The target was a cupin type-2 domain-containing protein from Pseudomonas.

Target sequence: MFPVVDLVTLARSLPADTDYSLGQLSSSSLVLLNLKPQPYPIELHSETERILVLHGEAGVEFDQGEVRLACGALLVLPPGQRHTFSADSDAVVLAIFGEPA

Starting nanobody, numbered sequentially along the chain: QVQLVESGGGLVQPGGSLRLSCAASGIDIRYNIVGWYRQAPGKQRELVARSYTDGRTFYADSVKGRFTISRDNDKSTVYLQMNSLKPEDTAVYYCNILTRVGDTSYYPSSWGQGTQVTVSS

Folding the sequences together gives this model.
Amino acid sequence: MFPVVDLVTLARSLPADTDYSLGQLSSSSLVLLNLKPQPYPIELHSETERILVLHGEAGVEFDQGEVRLACGALLVLPPGQRHTFSADSDAVVLAIFGEPA
Amino acid sequence: QVQLVESGGGLVQPGGSLRLSCAASGIDIRYNIVGWYRQAPGKQRELVARSYTDGRTFYADSVKGRFTISRDNDKSTVYLQMNSLKPEDTAVYYCNILTRVGDTSYYPSSWGQGTQVTVSS
């Protein structure tokens, strides 16, 4: 029998904004996040970040704008892109870090 | 082209009230997310209140119960009623409209010039 994990249920059981490692795929990292409404810090990463919303809705703010992501949305951020989750984000997110192909 | 003009700021004593307005031109705000942000000197701009297209609202914890966002879609105007003002509310207040890329992806948003709110005794 192959293990099946309900990522949405798992994420909602985790503390808010706490990285939960789902392991690695070659040099890429898979991180599960439970986003609840709260202030979020400005972030940037040296790797490409892919943000996939599995449930709910998240906002990703940039200097002059914001992208809203609903379930099934994928956002790709290049290395060095400053961004922050909007304080109204309430979502389960799978973040994937790694270099573009 | 979307233009946003904030007004209604000013100097007020603690416990006072102000009503901010944001006139939007070049856009039908009915189908867009609208919101208010503020930025105090030396701090990051923060989301204060938001009104969604489905009628839901969001308020930052620091303003819940004191601030009320509203809109008049026919006049393309967004409002922020601010009651029980505190010195910590001192900031430049900006309205923002998230323009659409789809129902669930709004991008890019526009900023207005802002209106100063100063709360001091």

Every structure and outcome here reflects how a prediction model saw the interface, and none was measured in a laboratory.

The first round made the replacement F58L in the binder's CDR2, and it scored far below the starting design. Phe58 had rested against Ala87 and Asp88 in a target loop, and with leucine there the model could not place the binder reliably. Leucine is also hydrophobic, so the loss suggested that the size or flat face of the ring mattered. The starting design remained the parent sequence, the best so far and the basis for the next round.

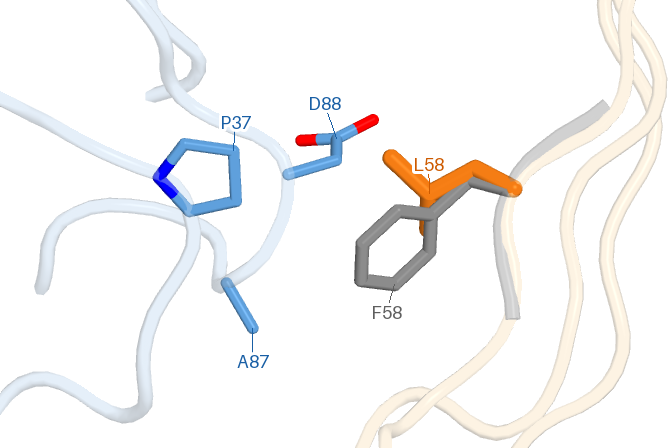
F58L near target Pro37, Ala87 and Asp88, with the variant laid onto the earlier pose, the old side chain gray, the new one orange and target residues blue. Only one of the repeated predictions is pictured each time, with dashes for its possible hydrogen bonds; the text counts only contacts that most of the models share.

Round two introduced D103N/Y106M in CDR3, a pair strongly favored by the calculation. Position 103 had no steady contact before or after. Binder Tyr106 had lain against target Arg68, whereas Met106 met Gln64, Gly65 and Val67 in a shifted pose. The binder's Ser105 and Tyr107 gained backbone-to-backbone hydrogen bonds with target Arg68 and Glu66, respectively, and Tyr107 took over the packing on Arg68.

Such bonds are how a loop pairs with the exposed edge of a strand. They may have outweighed what the binder gave up: Tyr37's hydrogen bond to Glu66, and the packing of Arg50 on Asp88 and of Leu98 on Arg68. Neither replacement could be credited alone, and both entered the parent sequence.

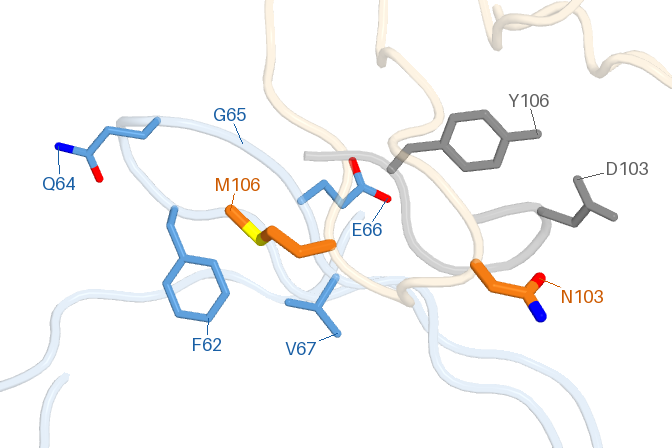
D103N/Y106M with target Phe62 and Gln64 through Val67, the old binder laid onto the new pose.

With P108V, also in CDR3, predicted binding was stronger. Proline and valine both merely grazed target Gln64 and Gly65, so the contacts did not explain the gain. Valine suits an extended backbone and may have eased the strand pairing. It was carried forward.

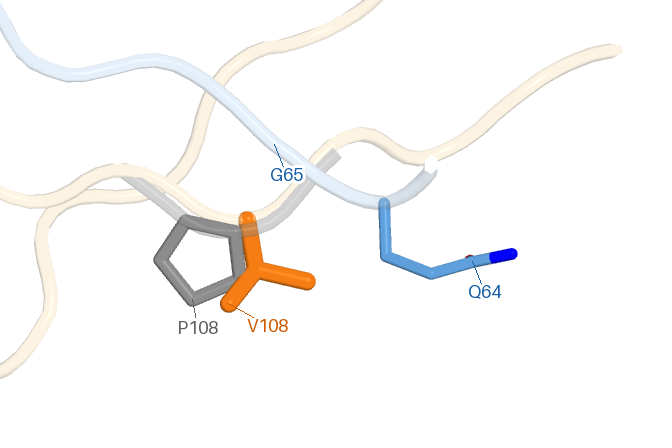
P108V beside target Gln64 and Gly65.

The fourth round combined F58L/Y107H, which was far inferior by the score. No dependable pose remained to show Phe58's contacts with the target loop or Tyr107's with Glu66 and Arg68. F58L had already been damaging alone, so little could be learned about the histidine. The parent sequence stayed as it was.

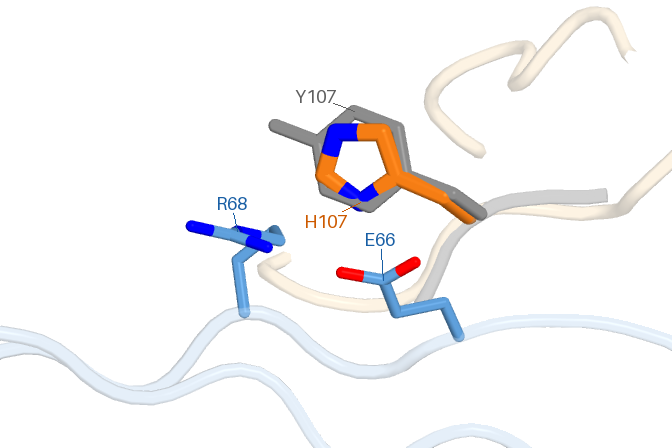
Y107H, one of the two replacements, with target Glu66 and Arg68.

Next came S109Y in CDR3, which scored above the parent sequence. Serine had offered only a backbone hydrogen bond to target Gln64. Tyrosine kept that bond, lay across Gln64, Gly65 and Glu66, and added a hydrogen bond to Glu66. Glycine has no side chain and leaves the backbone exposed, which probably suited a flat ring with a polar tip. Tyr109 joined the parent sequence.

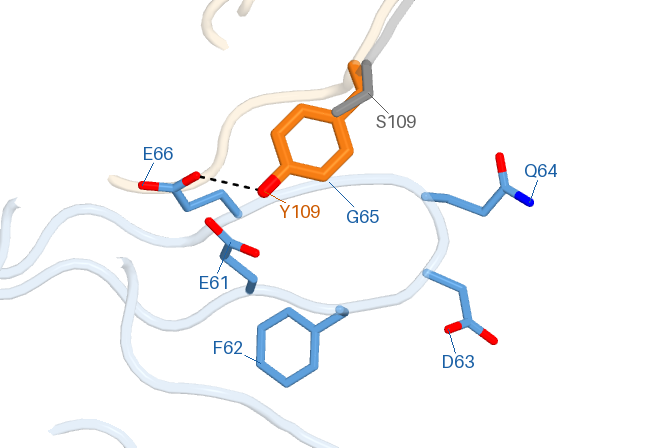
S109Y alongside target residues Glu61 through Glu66.

In round six, Y52S in CDR2 was heavily disfavored by the calculation. Tyr52 had formed a hydrogen bond with target Asp88, and the variant had no convincing placement. Serine also carries a hydroxyl, but presumably held it too close to the backbone to reach the carboxylate. Tyr52 was retained.

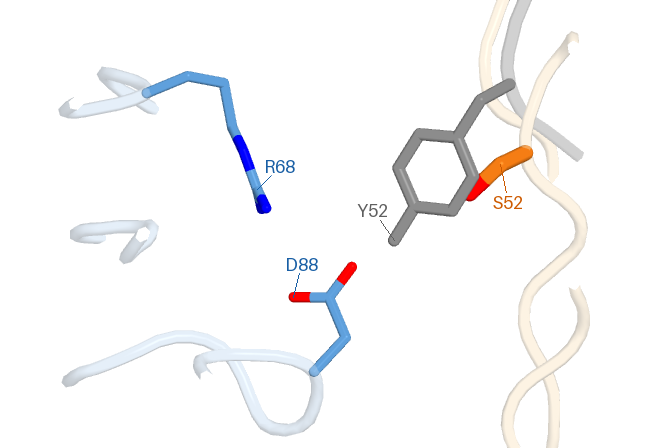
Y52S with target Arg68 and Asp88.

For Y52W/F58R, predicted binding was much weaker. The pair changed both CDR2 aromatics that met target Asp88, and the binder's position became uncertain. Tryptophan lacks tyrosine's hydroxyl and arginine lacks phenylalanine's ring, so either could have been responsible. Neither was kept.

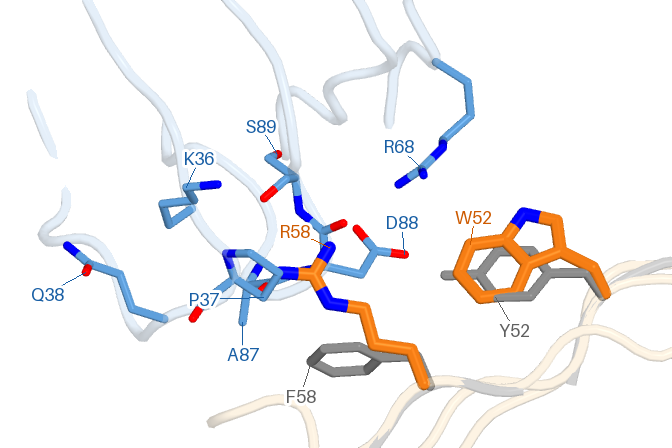
Y52W/F58R near target Pro37, Arg68, Ala87 and Asp88, the variant laid onto the earlier pose.

Round eight placed two amides in CDR3 with L98N/Y109Q, and scored far below the parent sequence. Binder Leu98 and Tyr109 had both packed against target Glu66, and without them the model settled on no trustworthy arrangement. Amides can form hydrogen bonds but offer less nonpolar surface, a plausible cost that could not be divided between the two. The pair was dropped.

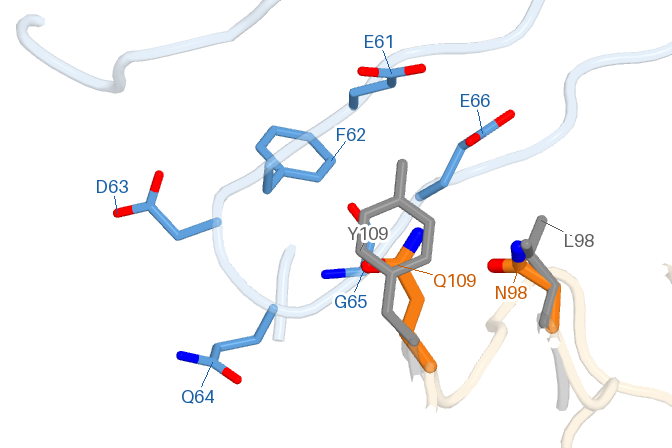
L98N/Y109Q with target Glu61 through Glu66, the variant laid onto the earlier pose.

The pair F58S/V101M was greatly inferior by the score and was also discarded. The docking was again unreliable. Val101 in CDR3 had made no consistent contact, while Phe58 had covered target Ala87 and Asp88. Losing the ring was therefore the likelier cause, although this round did not isolate it.

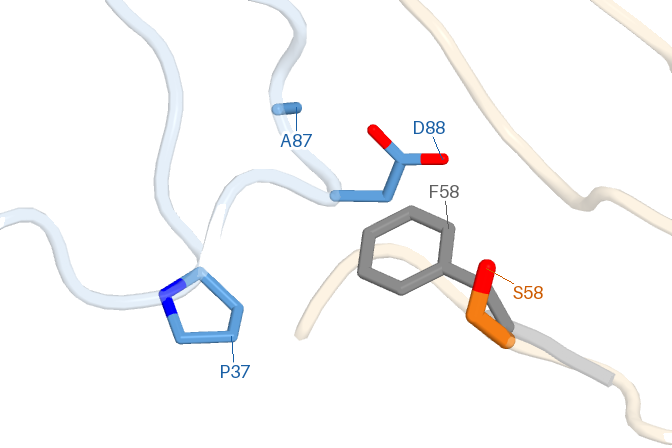
F58S, one of the two replacements, near target Pro37, Ala87 and Asp88, the variant laid onto the earlier pose.

In round ten, S105Y/Y109R was disfavored by the calculation. Binder Tyr105 kept the backbone bond to target Arg68 and added packing on Ala73. Arg109 kept the backbone bond to Gln64, hydrogen-bonded to the backbone of Gly65 and formed a salt bridge with Glu66, but of the three residues tyrosine had covered, it packed only on Gly65. Binder Arg56 also gained a salt bridge with target Glu57. The new contacts did not add up to a better design, and the parent sequence stood.

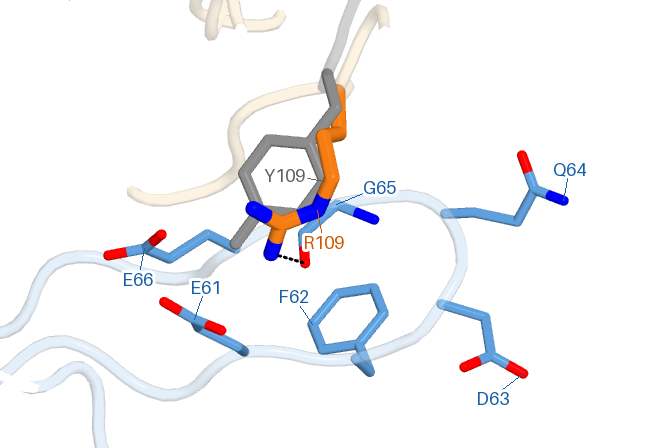
Y109R, one of the two replacements, beside target Glu61 through Glu66.

With F58N, predicted binding was far weaker. The packing on target Ala87 and Asp88 gave way to an unresolved pose. A small polar side chain evidently stood in for the ring no better than leucine had, and Phe58 stayed.

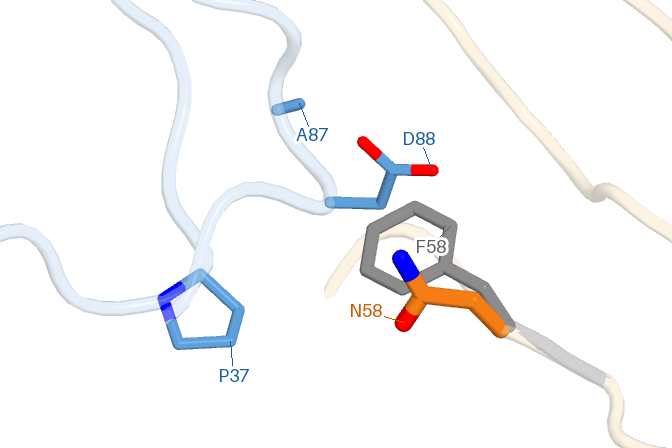
F58N near target Pro37, Ala87 and Asp88, the variant laid onto the earlier pose.

Round twelve tried V108T, which scored about level with the parent sequence. Threonine, like valine, only brushed target Gln64 and Gly65. Both branch at the beta carbon and suit extended backbones, consistent with shape mattering more than polarity here. Valine remained in place.

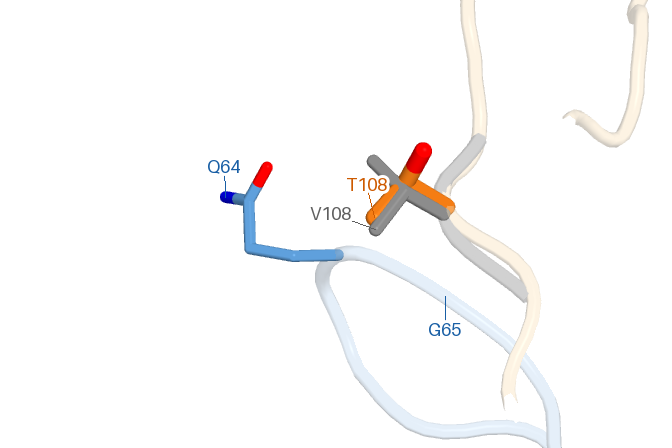
V108T beside target Gln64 and Gly65.

Y109R on its own was inferior by the score. Arginine retained the backbone bond to target Gln64, hydrogen-bonded to the backbones of Phe62 and Gly65, and made a salt bridge with Glu66. Its packing again shrank to Gly65 alone. An exposed salt bridge often gains little because both charges must shed water, and this one apparently did not repay the loss of the ring. This replacement could by itself account for round ten, and Tyr109 was kept.

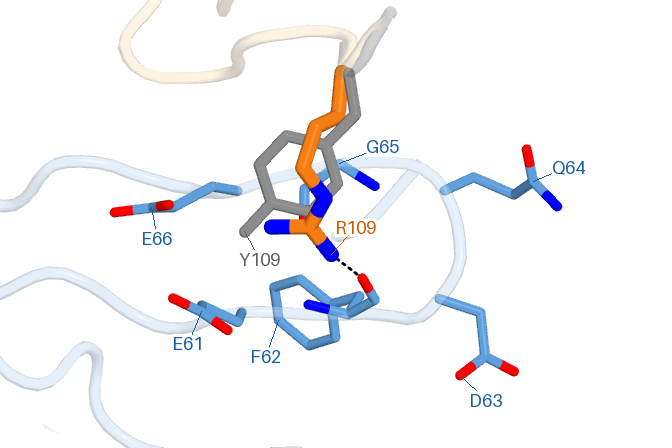
Y109R with target Glu61 through Glu66.

In round fourteen, Y107R scored below the parent sequence and was set aside. The backbone bond to target Glu66 survived, but the packing on Arg68 disappeared, perhaps because a positive charge had replaced a ring beside another positive charge. Elsewhere, binder Ile33 gained packing on Arg68, and binder Arg56 a salt bridge with Glu57. In the framework, Tyr37 lost its packing on target Glu61, and Gln44 lost its contacts with target Tyr40 and Ile42.

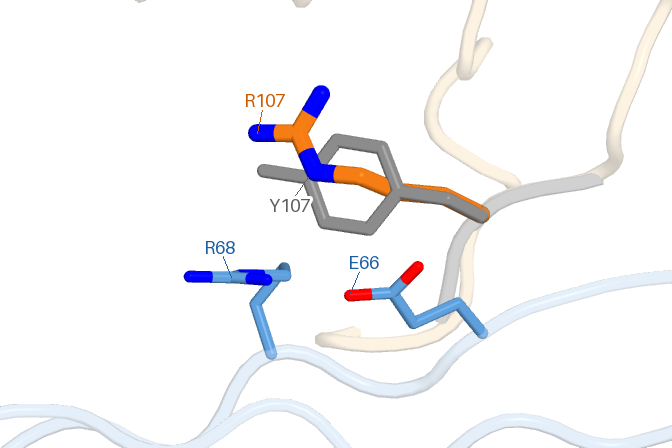
Y107R with target Glu66 and Arg68.

The CDR3 pair L98Y/M106L was strongly disfavored by the calculation. Tyr98 kept leucine's packing on target Glu66, added a hydrogen bond to it and reached Arg68, while binder Arg50 regained packing on Asp88. Leu106, however, made only glancing contact with target Val67, Arg68 and Leu69, where methionine had sat against Val67. Branched leucine may have fitted less well than flexible methionine, or Tyr98 may have crowded the site, but the two were not separated. Neither was adopted.

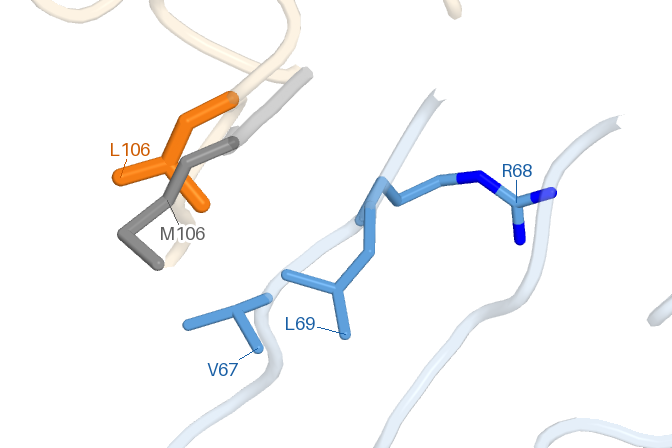
M106L, one of the two replacements, with target Val67, Arg68 and Leu69, the old binder laid onto the new pose.

Round sixteen tested F58R alone, and predicted binding was much weaker. Although arginine could in principle pair with target Asp88, no credible pose emerged to replace the ring's packing. This replacement was enough to account for round seven, leaving the effect of Trp52 unknown. The parent sequence was unchanged.

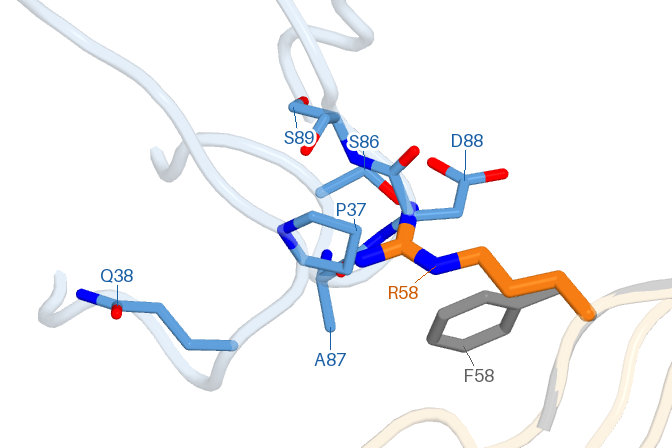
F58R near target Pro37 and Ser86 through Ser89, the variant laid onto the earlier pose.

V101L was essentially equal to the parent sequence by the score. Neither side chain touched the target consistently, so the extra carbon probably had little to act on. Val101 was retained.

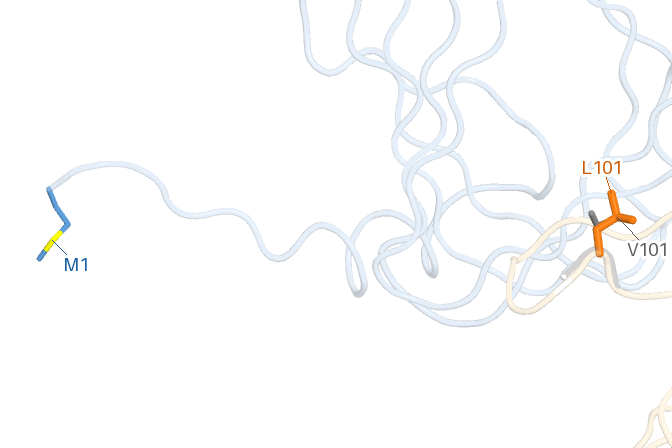
V101L with target Met1.

In round eighteen, Y109H scored far below the parent sequence and was not kept. Histidine preserved the backbone bond to target Gln64 and the packing on Gln64 and Gly65, and added a hydrogen bond to the backbone of Gly65. It lost both contacts with Glu66, probably because it was too short. Arginine had reached Glu66 and cost less, suggesting that a ring alone was insufficient here.

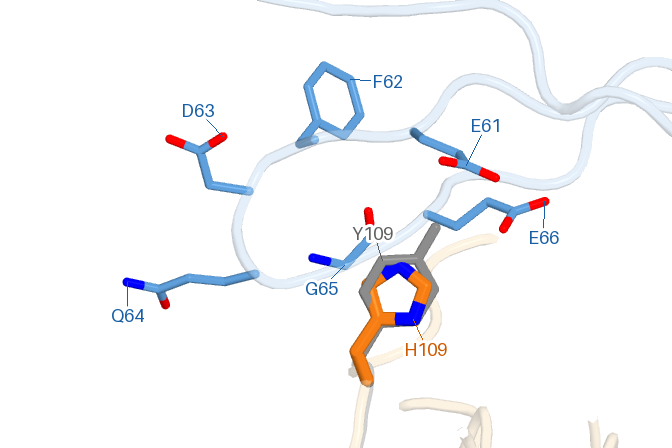
Y109H beside target Glu61 through Glu66.

The best design overall was the parent sequence established in round five, carrying D103N/Y106M/P108V/S109Y. It scored far above the start, and its interface was predicted with moderate confidence.

Final sequence: QVQLVESGGGLVQPGGSLRLSCAASGIDIRYNIVGWYRQAPGKQRELVARSYTDGRTFYADSVKGRFTISRDNDKSTVYLQMNSLKPEDTAVYYCNILTRVGNTSMYVYSWGQGTQVTVSS

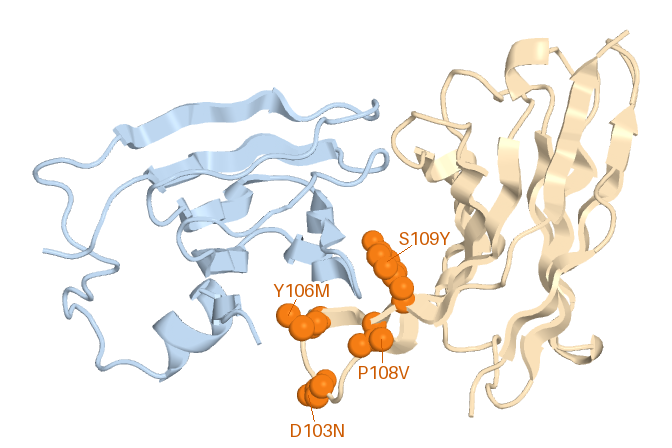
The whole final complex, with the target pale blue, the binder pale orange and the side chains that differ from the start as orange spheres.

The predictions favored a binder that engaged two patches of this target. Along target Gln64 to Arg68, they favored CDR3 backbone pairing through binder positions 105, 107 and 109, with tyrosine at 107 against Arg68 and tyrosine at 109 covering Gln64 through Glu66. The preferred design also had Met106 on Val67 and Leu98 on Glu66, though neither was varied alone. Valine or threonine served at 108, and valine or leucine at 101.

At the target's Ala87 and Asp88, the calculation favored phenylalanine at binder position 58 for packing and tyrosine at 52 for its hydrogen bond. Binder Arg50 formed salt bridges with Glu66 and Asp88, and framework residues Tyr37, Gln44 and Leu47 added contacts, but none of these four was tested. The changes to avoid, by these predictions, were nonaromatic residues at 58, serine at 52, arginine at 107, and arginine or histidine at 109, even where the replacement offered a new salt bridge or hydrogen bond.